Q: What surface of the target does this antibody cover?

A: A patch of loops on a serine acetyltransferase from Bacillota, mixing charged side chains with glycines and aliphatic residues. Every structure and effect here is predicted, and none comes from measurement.

Q: The target sequence is: MKENKFTQLLFFKAWFKKKKIPLIPGILDFIYRVIFSCDIPSSVLIGRGSKFAHRGLGCVLHPRTKIGDDCKIFQKVTIGSRNGEGPPVVGDNVYIGAGACILGEIKIGNDVKIGANSVVLNDIPDGCIVVGIPGKIIKNEKT

The starting antibody variable domains are: VH: QITLKESGPTLVKPTQTLTLTCTFSGFSLSTSGMGVSWIRQPPGKALEWLALIRRNGDIYNNPSLKSRLTVTKDTSKNQVVLTMTNMDPVDTATYYCAREVFPSAFDYWGQGTLVTVSS VL: DIQMTQSPSSLSTSVGDRVTITCRASQGVRYYLAWYQQKPGKAPKLLIYEASNLQSGVASRFSGSGSGTDFTFTISSLQPEDVATYFCQQNWMMPYTFGQGTKLEIK

How are residues identified?

A: Numbering is sequential along each chain, with no antibody scheme. Binder residues are marked heavy or light; the others belong to the target.

Q: The first step is heavy Ser32Tyr + light Tyr32Phe. Does it leave binding unchanged?

A: No, predicted binding goes down from the start. Heavy Ser32 only grazes target Gly84, Glu85 and Glu105, while light Tyr32 rests against target Val89. The variant has no reliable pose, and the added bulk cannot be separated from the lost hydroxyl.

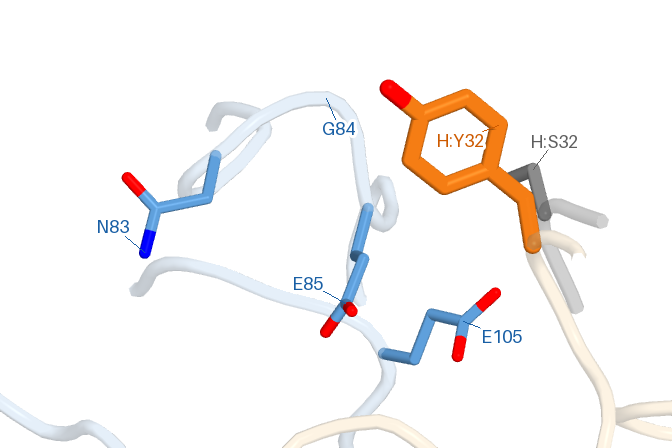
Heavy Ser32Tyr near target Gly84, Glu85 and Glu105, with the old side chain gray, the new one orange and target residues blue. The close-ups each come from a single predicted structure, whose polar contacts are dashed; the discussion ignores those that don't recur across predictions.

Q: Can light Arg30Lys be regarded as beneficial?

A: No, it is predicted to be detrimental. The arginine lies against target Gly91 and forms a salt bridge with Asp92. Lysine keeps the charge, but its placement is uncertain, so the start remains the running best.

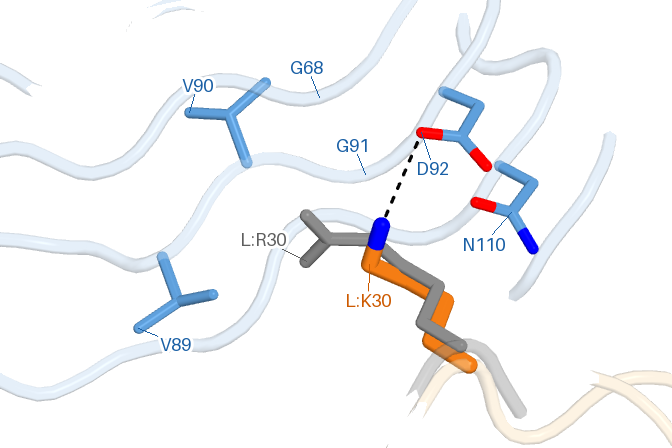
Light Arg30Lys beside target Gly91 and Asp92.

Q: How would you classify the effect of heavy Phe102Asp + light Asn91Gln?

A: Predicted binding is greatly decreased. Heavy Phe102 nestles among target Val89, Glu105, Ile106 and Lys107, and the backbone of light Asn91 hydrogen-bonds to Lys107. No trustworthy pose emerges afterwards. Burying a carboxylate near Glu105 could be costly, but neither substitution can be blamed alone.

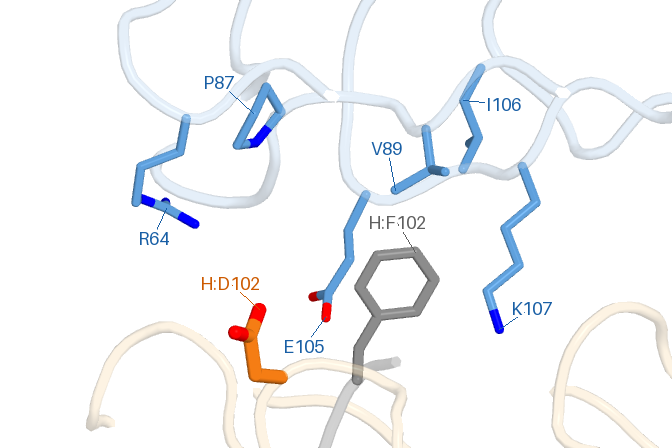
Heavy Phe102Asp among target Val89, Glu105, Ile106 and Lys107.

Q: Would you keep light Gly28Asn or drop it?

A: Keep it; modelled binding improves, making this the running best. The glycine scarcely reaches target Asn110 and Asp126. Asparagine hydrogen-bonds to target Asp92 and, through its backbone, to Asn110, apparently putting an underused position to work.

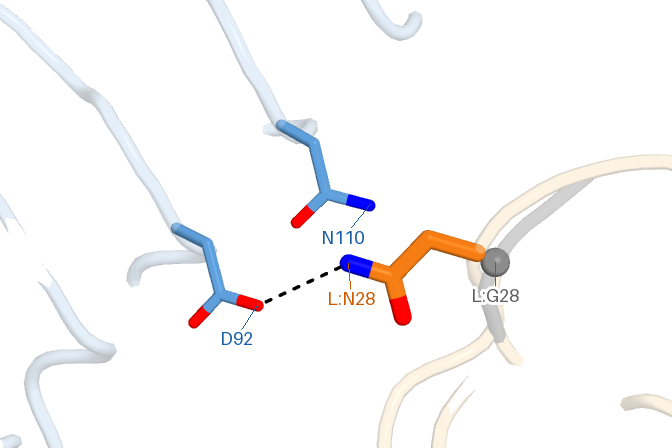
Light Gly28Asn with target Asp92 and Asn110.

Q: On that background, does heavy Arg55Gln leave binding unchanged?

A: No, computed binding falls sharply. The arginine lies along target Glu85, pairs with its charge and hydrogen-bonds to the backbone of Asn83. The glutamine variant cannot be placed reliably, so which loss matters is unclear.

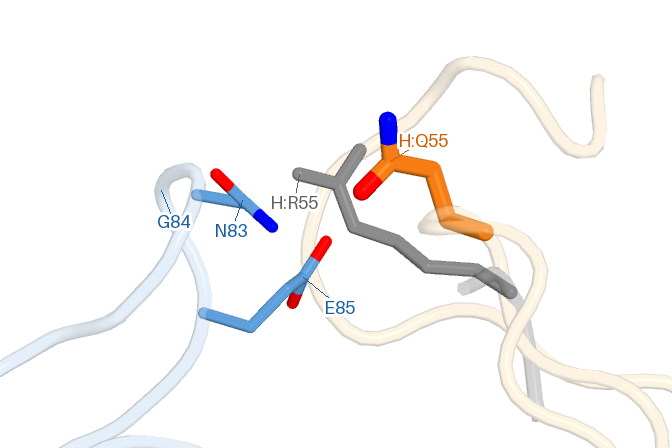
Heavy Arg55Gln by target Asn83, Gly84 and Glu85.

Q: Is heavy Phe102Asn beneficial for engaging the target?

A: No, the prediction is strongly detrimental. The ring that meets target Val89, Glu105, Ile106 and Lys107 becomes a small amide, leaving no dependable pose. With the earlier aspartate variant, this lone substitution suggests that the site needs a large nonpolar surface.

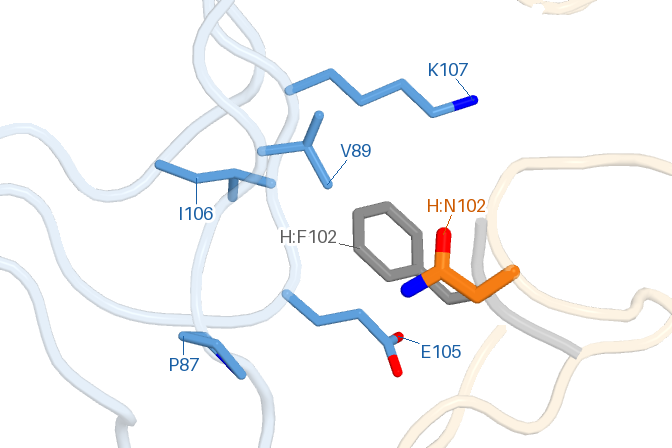
Heavy Phe102Asn overlaid on the earlier pose, with target Val89, Glu105, Ile106 and Lys107.

Q: With light Asn28 present, does light Arg30Lys increase binding, decrease it or leave it unchanged?

A: It decreases predicted binding again. Lysine retains the salt bridge to target Asp92 but loses arginine's packing against Gly91 and Asp92. The flat guanidinium group probably supplies a fit that charge alone cannot.

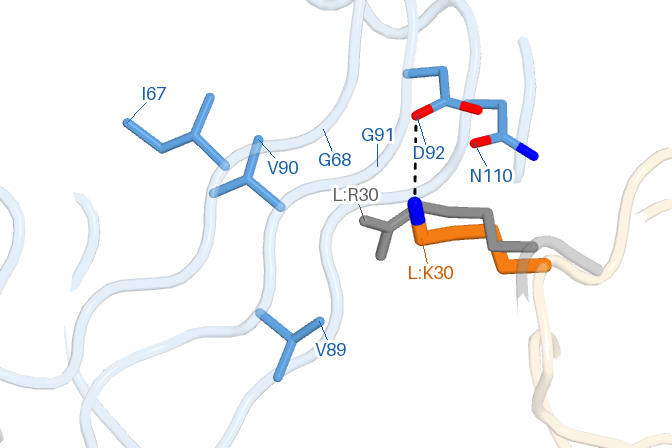
Light Arg30Lys near target Gly91, Asp92 and Asn110.

Q: Would you keep heavy Arg55Ser or drop it?

A: Either way; expected binding hardly shifts, and the running best keeps arginine. Serine trades the salt bridge, packing and bond to target Asn83 for a hydrogen bond to Glu85, while heavy Arg54 comes close to the like-charged target Lys107. A positive charge thus seems dispensable at heavy position 55. The contacts do not explain why glutamine fares so much worse.

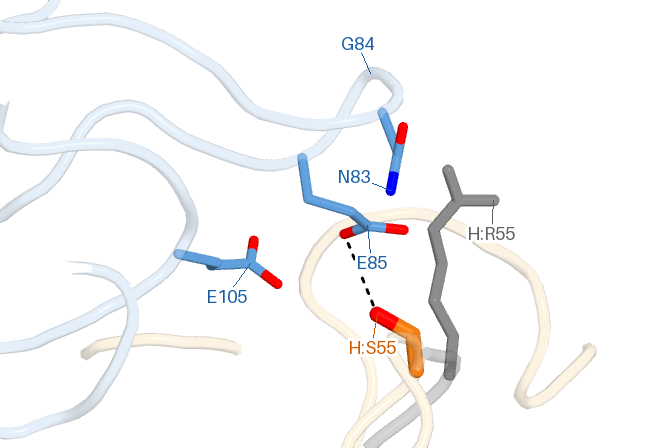
Heavy Arg55Ser with target Asn83, Glu85 and Glu105.

Q: Could you say whether light Arg30Tyr is favourable?

A: It is predicted to be highly unfavourable. Tyrosine cannot reproduce arginine's salt bridge to target Asp92, and the pose becomes uncertain. Losing both charge and shape may explain a larger penalty than lysine's.

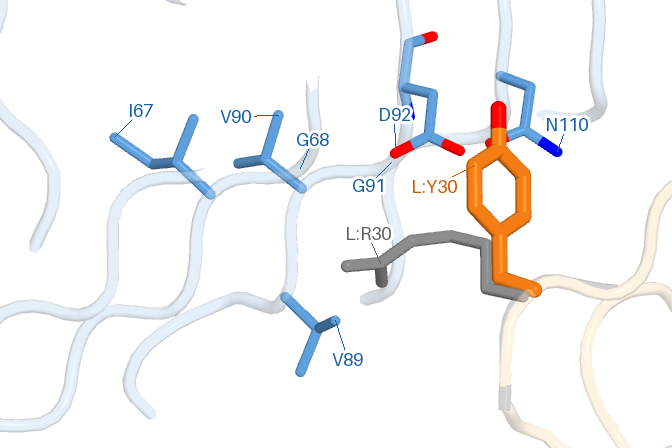
Light Arg30Tyr superimposed on the earlier pose, beside target Gly91 and Asp92.

Q: Does heavy Arg54Asn leave binding as it is?

A: No, modelled binding drops steeply. The arginine forms salt bridges with target Glu105 and Asp123 and hydrogen-bonds to the Glu105 backbone. The variant's arrangement is unresolved, but a short, neutral asparagine is unlikely to span both acids.

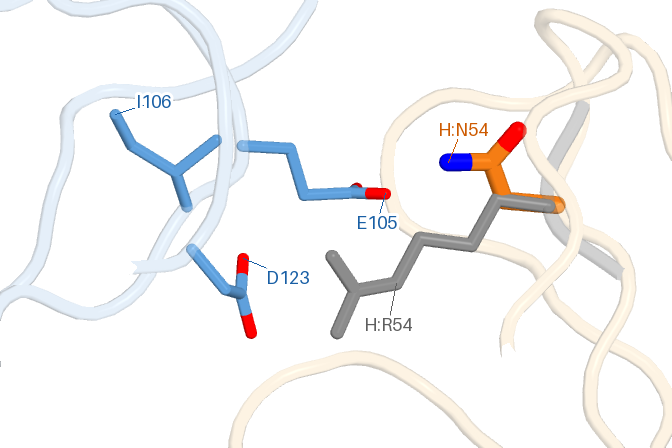
Heavy Arg54Asn placed on the earlier pose, with target Glu105, Ile106 and Asp123.

Q: Can heavy Arg55Lys + heavy Tyr60Phe be considered beneficial?

A: Yes, the pair benefits predicted binding, and both enter the running best. Heavy Lys55 keeps the packing and salt bridge with target Glu85 while giving up the bond to Asn83. Heavy Phe60 settles against target Asp123, which the tyrosine only brushes, and heavy Ser32 gains a hydrogen bond to Glu85. Neither substitution can take sole credit.

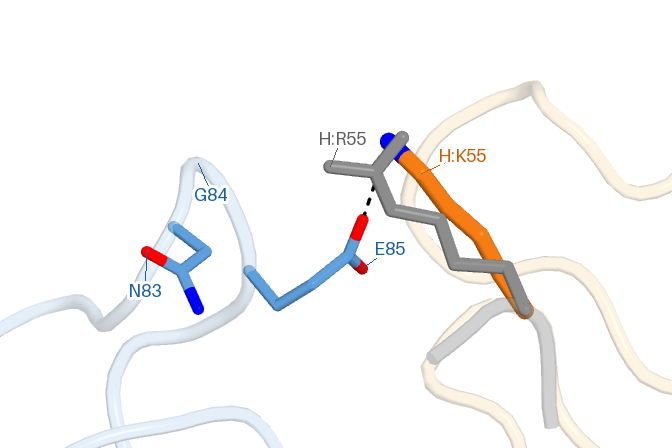
Heavy Arg55Lys next to target Asn83, Gly84 and Glu85.

Q: How would you classify light Gln27Arg?

A: Computed binding is increased, and this becomes the running best. A hydrogen bond to target Asp126 turns into a salt bridge, so charge pairing is the likely gain.

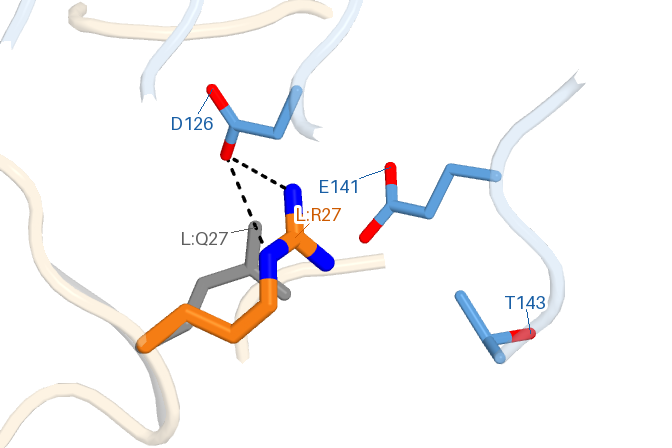
Light Gln27Arg with target Asp126, Glu141 and Thr143.

Q: Would you keep or drop light Tyr32Arg?

A: Drop it; predicted binding suffers badly. The tyrosine lies against target Val89, whereas the arginine variant has no convincing pose. A positive charge plausibly suits neither that nonpolar contact nor the nearby target Lys66 and Lys107.

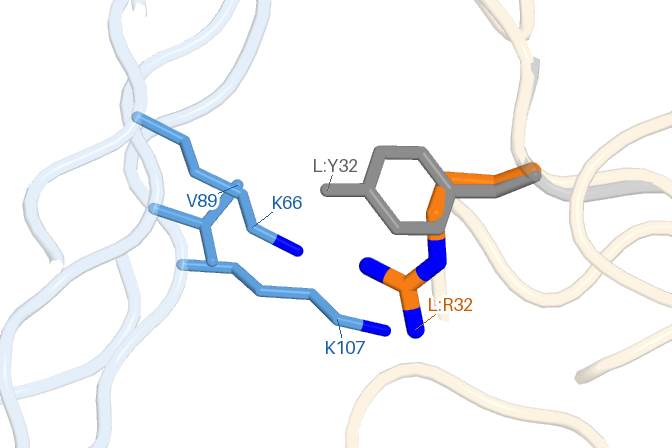
Light Tyr32Arg overlaid on the earlier pose, near target Lys66, Val89 and Lys107.

Q: Is light Arg27Tyr a favourable change?

A: No, it is modelled as unfavourable, so arginine stays. The salt bridge to target Asp126 disappears, and tyrosine finds no lasting partner. Heavy Arg54 also loses its bridge to target Asp123, and light Met93 its packing against Pro125 and Asp126. A new backbone hydrogen bond from light Trp92 to target Lys107 apparently does not compensate.

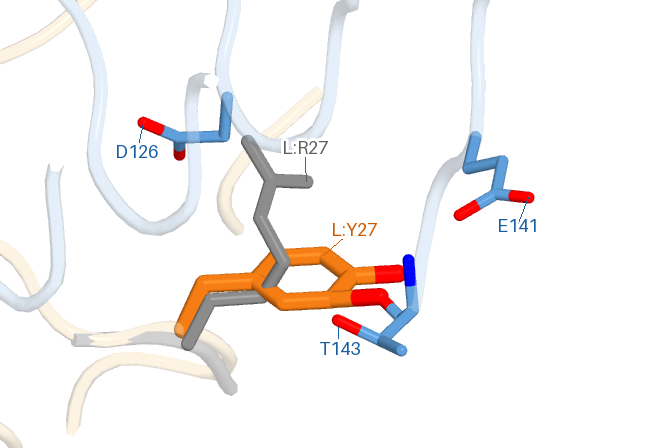
Light Arg27Tyr beside target Asp126, Glu141 and Thr143.

Q: Which design is best overall?

A: The one carrying heavy Arg55Lys + heavy Tyr60Phe + light Gln27Arg + light Gly28Asn. It is predicted to bind far better than the start, with a confidently modelled interface. Its sequence is: VH: QITLKESGPTLVKPTQTLTLTCTFSGFSLSTSGMGVSWIRQPPGKALEWLALIRKNGDIFNNPSLKSRLTVTKDTSKNQVVLTMTNMDPVDTATYYCAREVFPSAFDYWGQGTLVTVSS VL: DIQMTQSPSSLSTSVGDRVTITCRASRNVRYYLAWYQQKPGKAPKLLIYEASNLQSGVASRFSGSGSGTDFTFTISSLQPEDVATYFCQQNWMMPYTFGQGTKLEIK

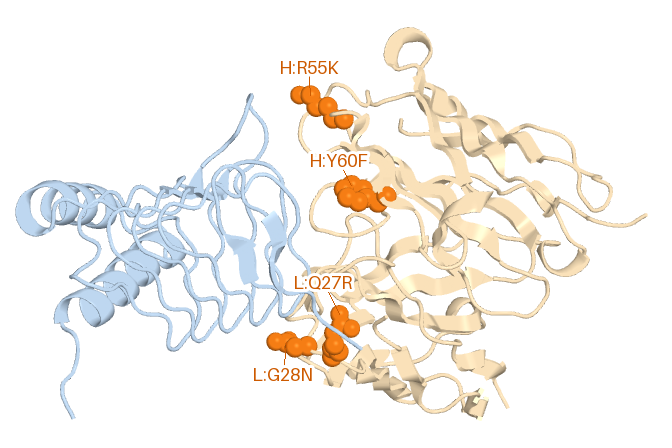
The whole final complex, with the target pale blue, the binder pale orange and side chains that differ from the start as orange spheres.

Q: What does this target want from a binder?

A: The predictions favour aromatic packing surrounded by partners for the target's acids. Heavy Phe102, light Tyr32 and light Trp92 cover target Val89, and light Met93 lies across Lys107 and Pro125, although no substitution tests light Trp92 or Met93.

Around them, the favoured pairings are light Arg27 with target Asp126, light Arg30 with Asp92, heavy Arg54 with Asp123, and light Asn28 with Asp92 and Asn110. Heavy position 55, facing target Glu85, accepts arginine or serine but not glutamine. Lysine there is favoured together with heavy Phe60, whose packing is not evident in the final model.

The predictions argue against small polar residues at heavy 102, arginine at light 32, and replacing the arginines at heavy 54, light 27 or light 30, where in the last case even lysine falls short.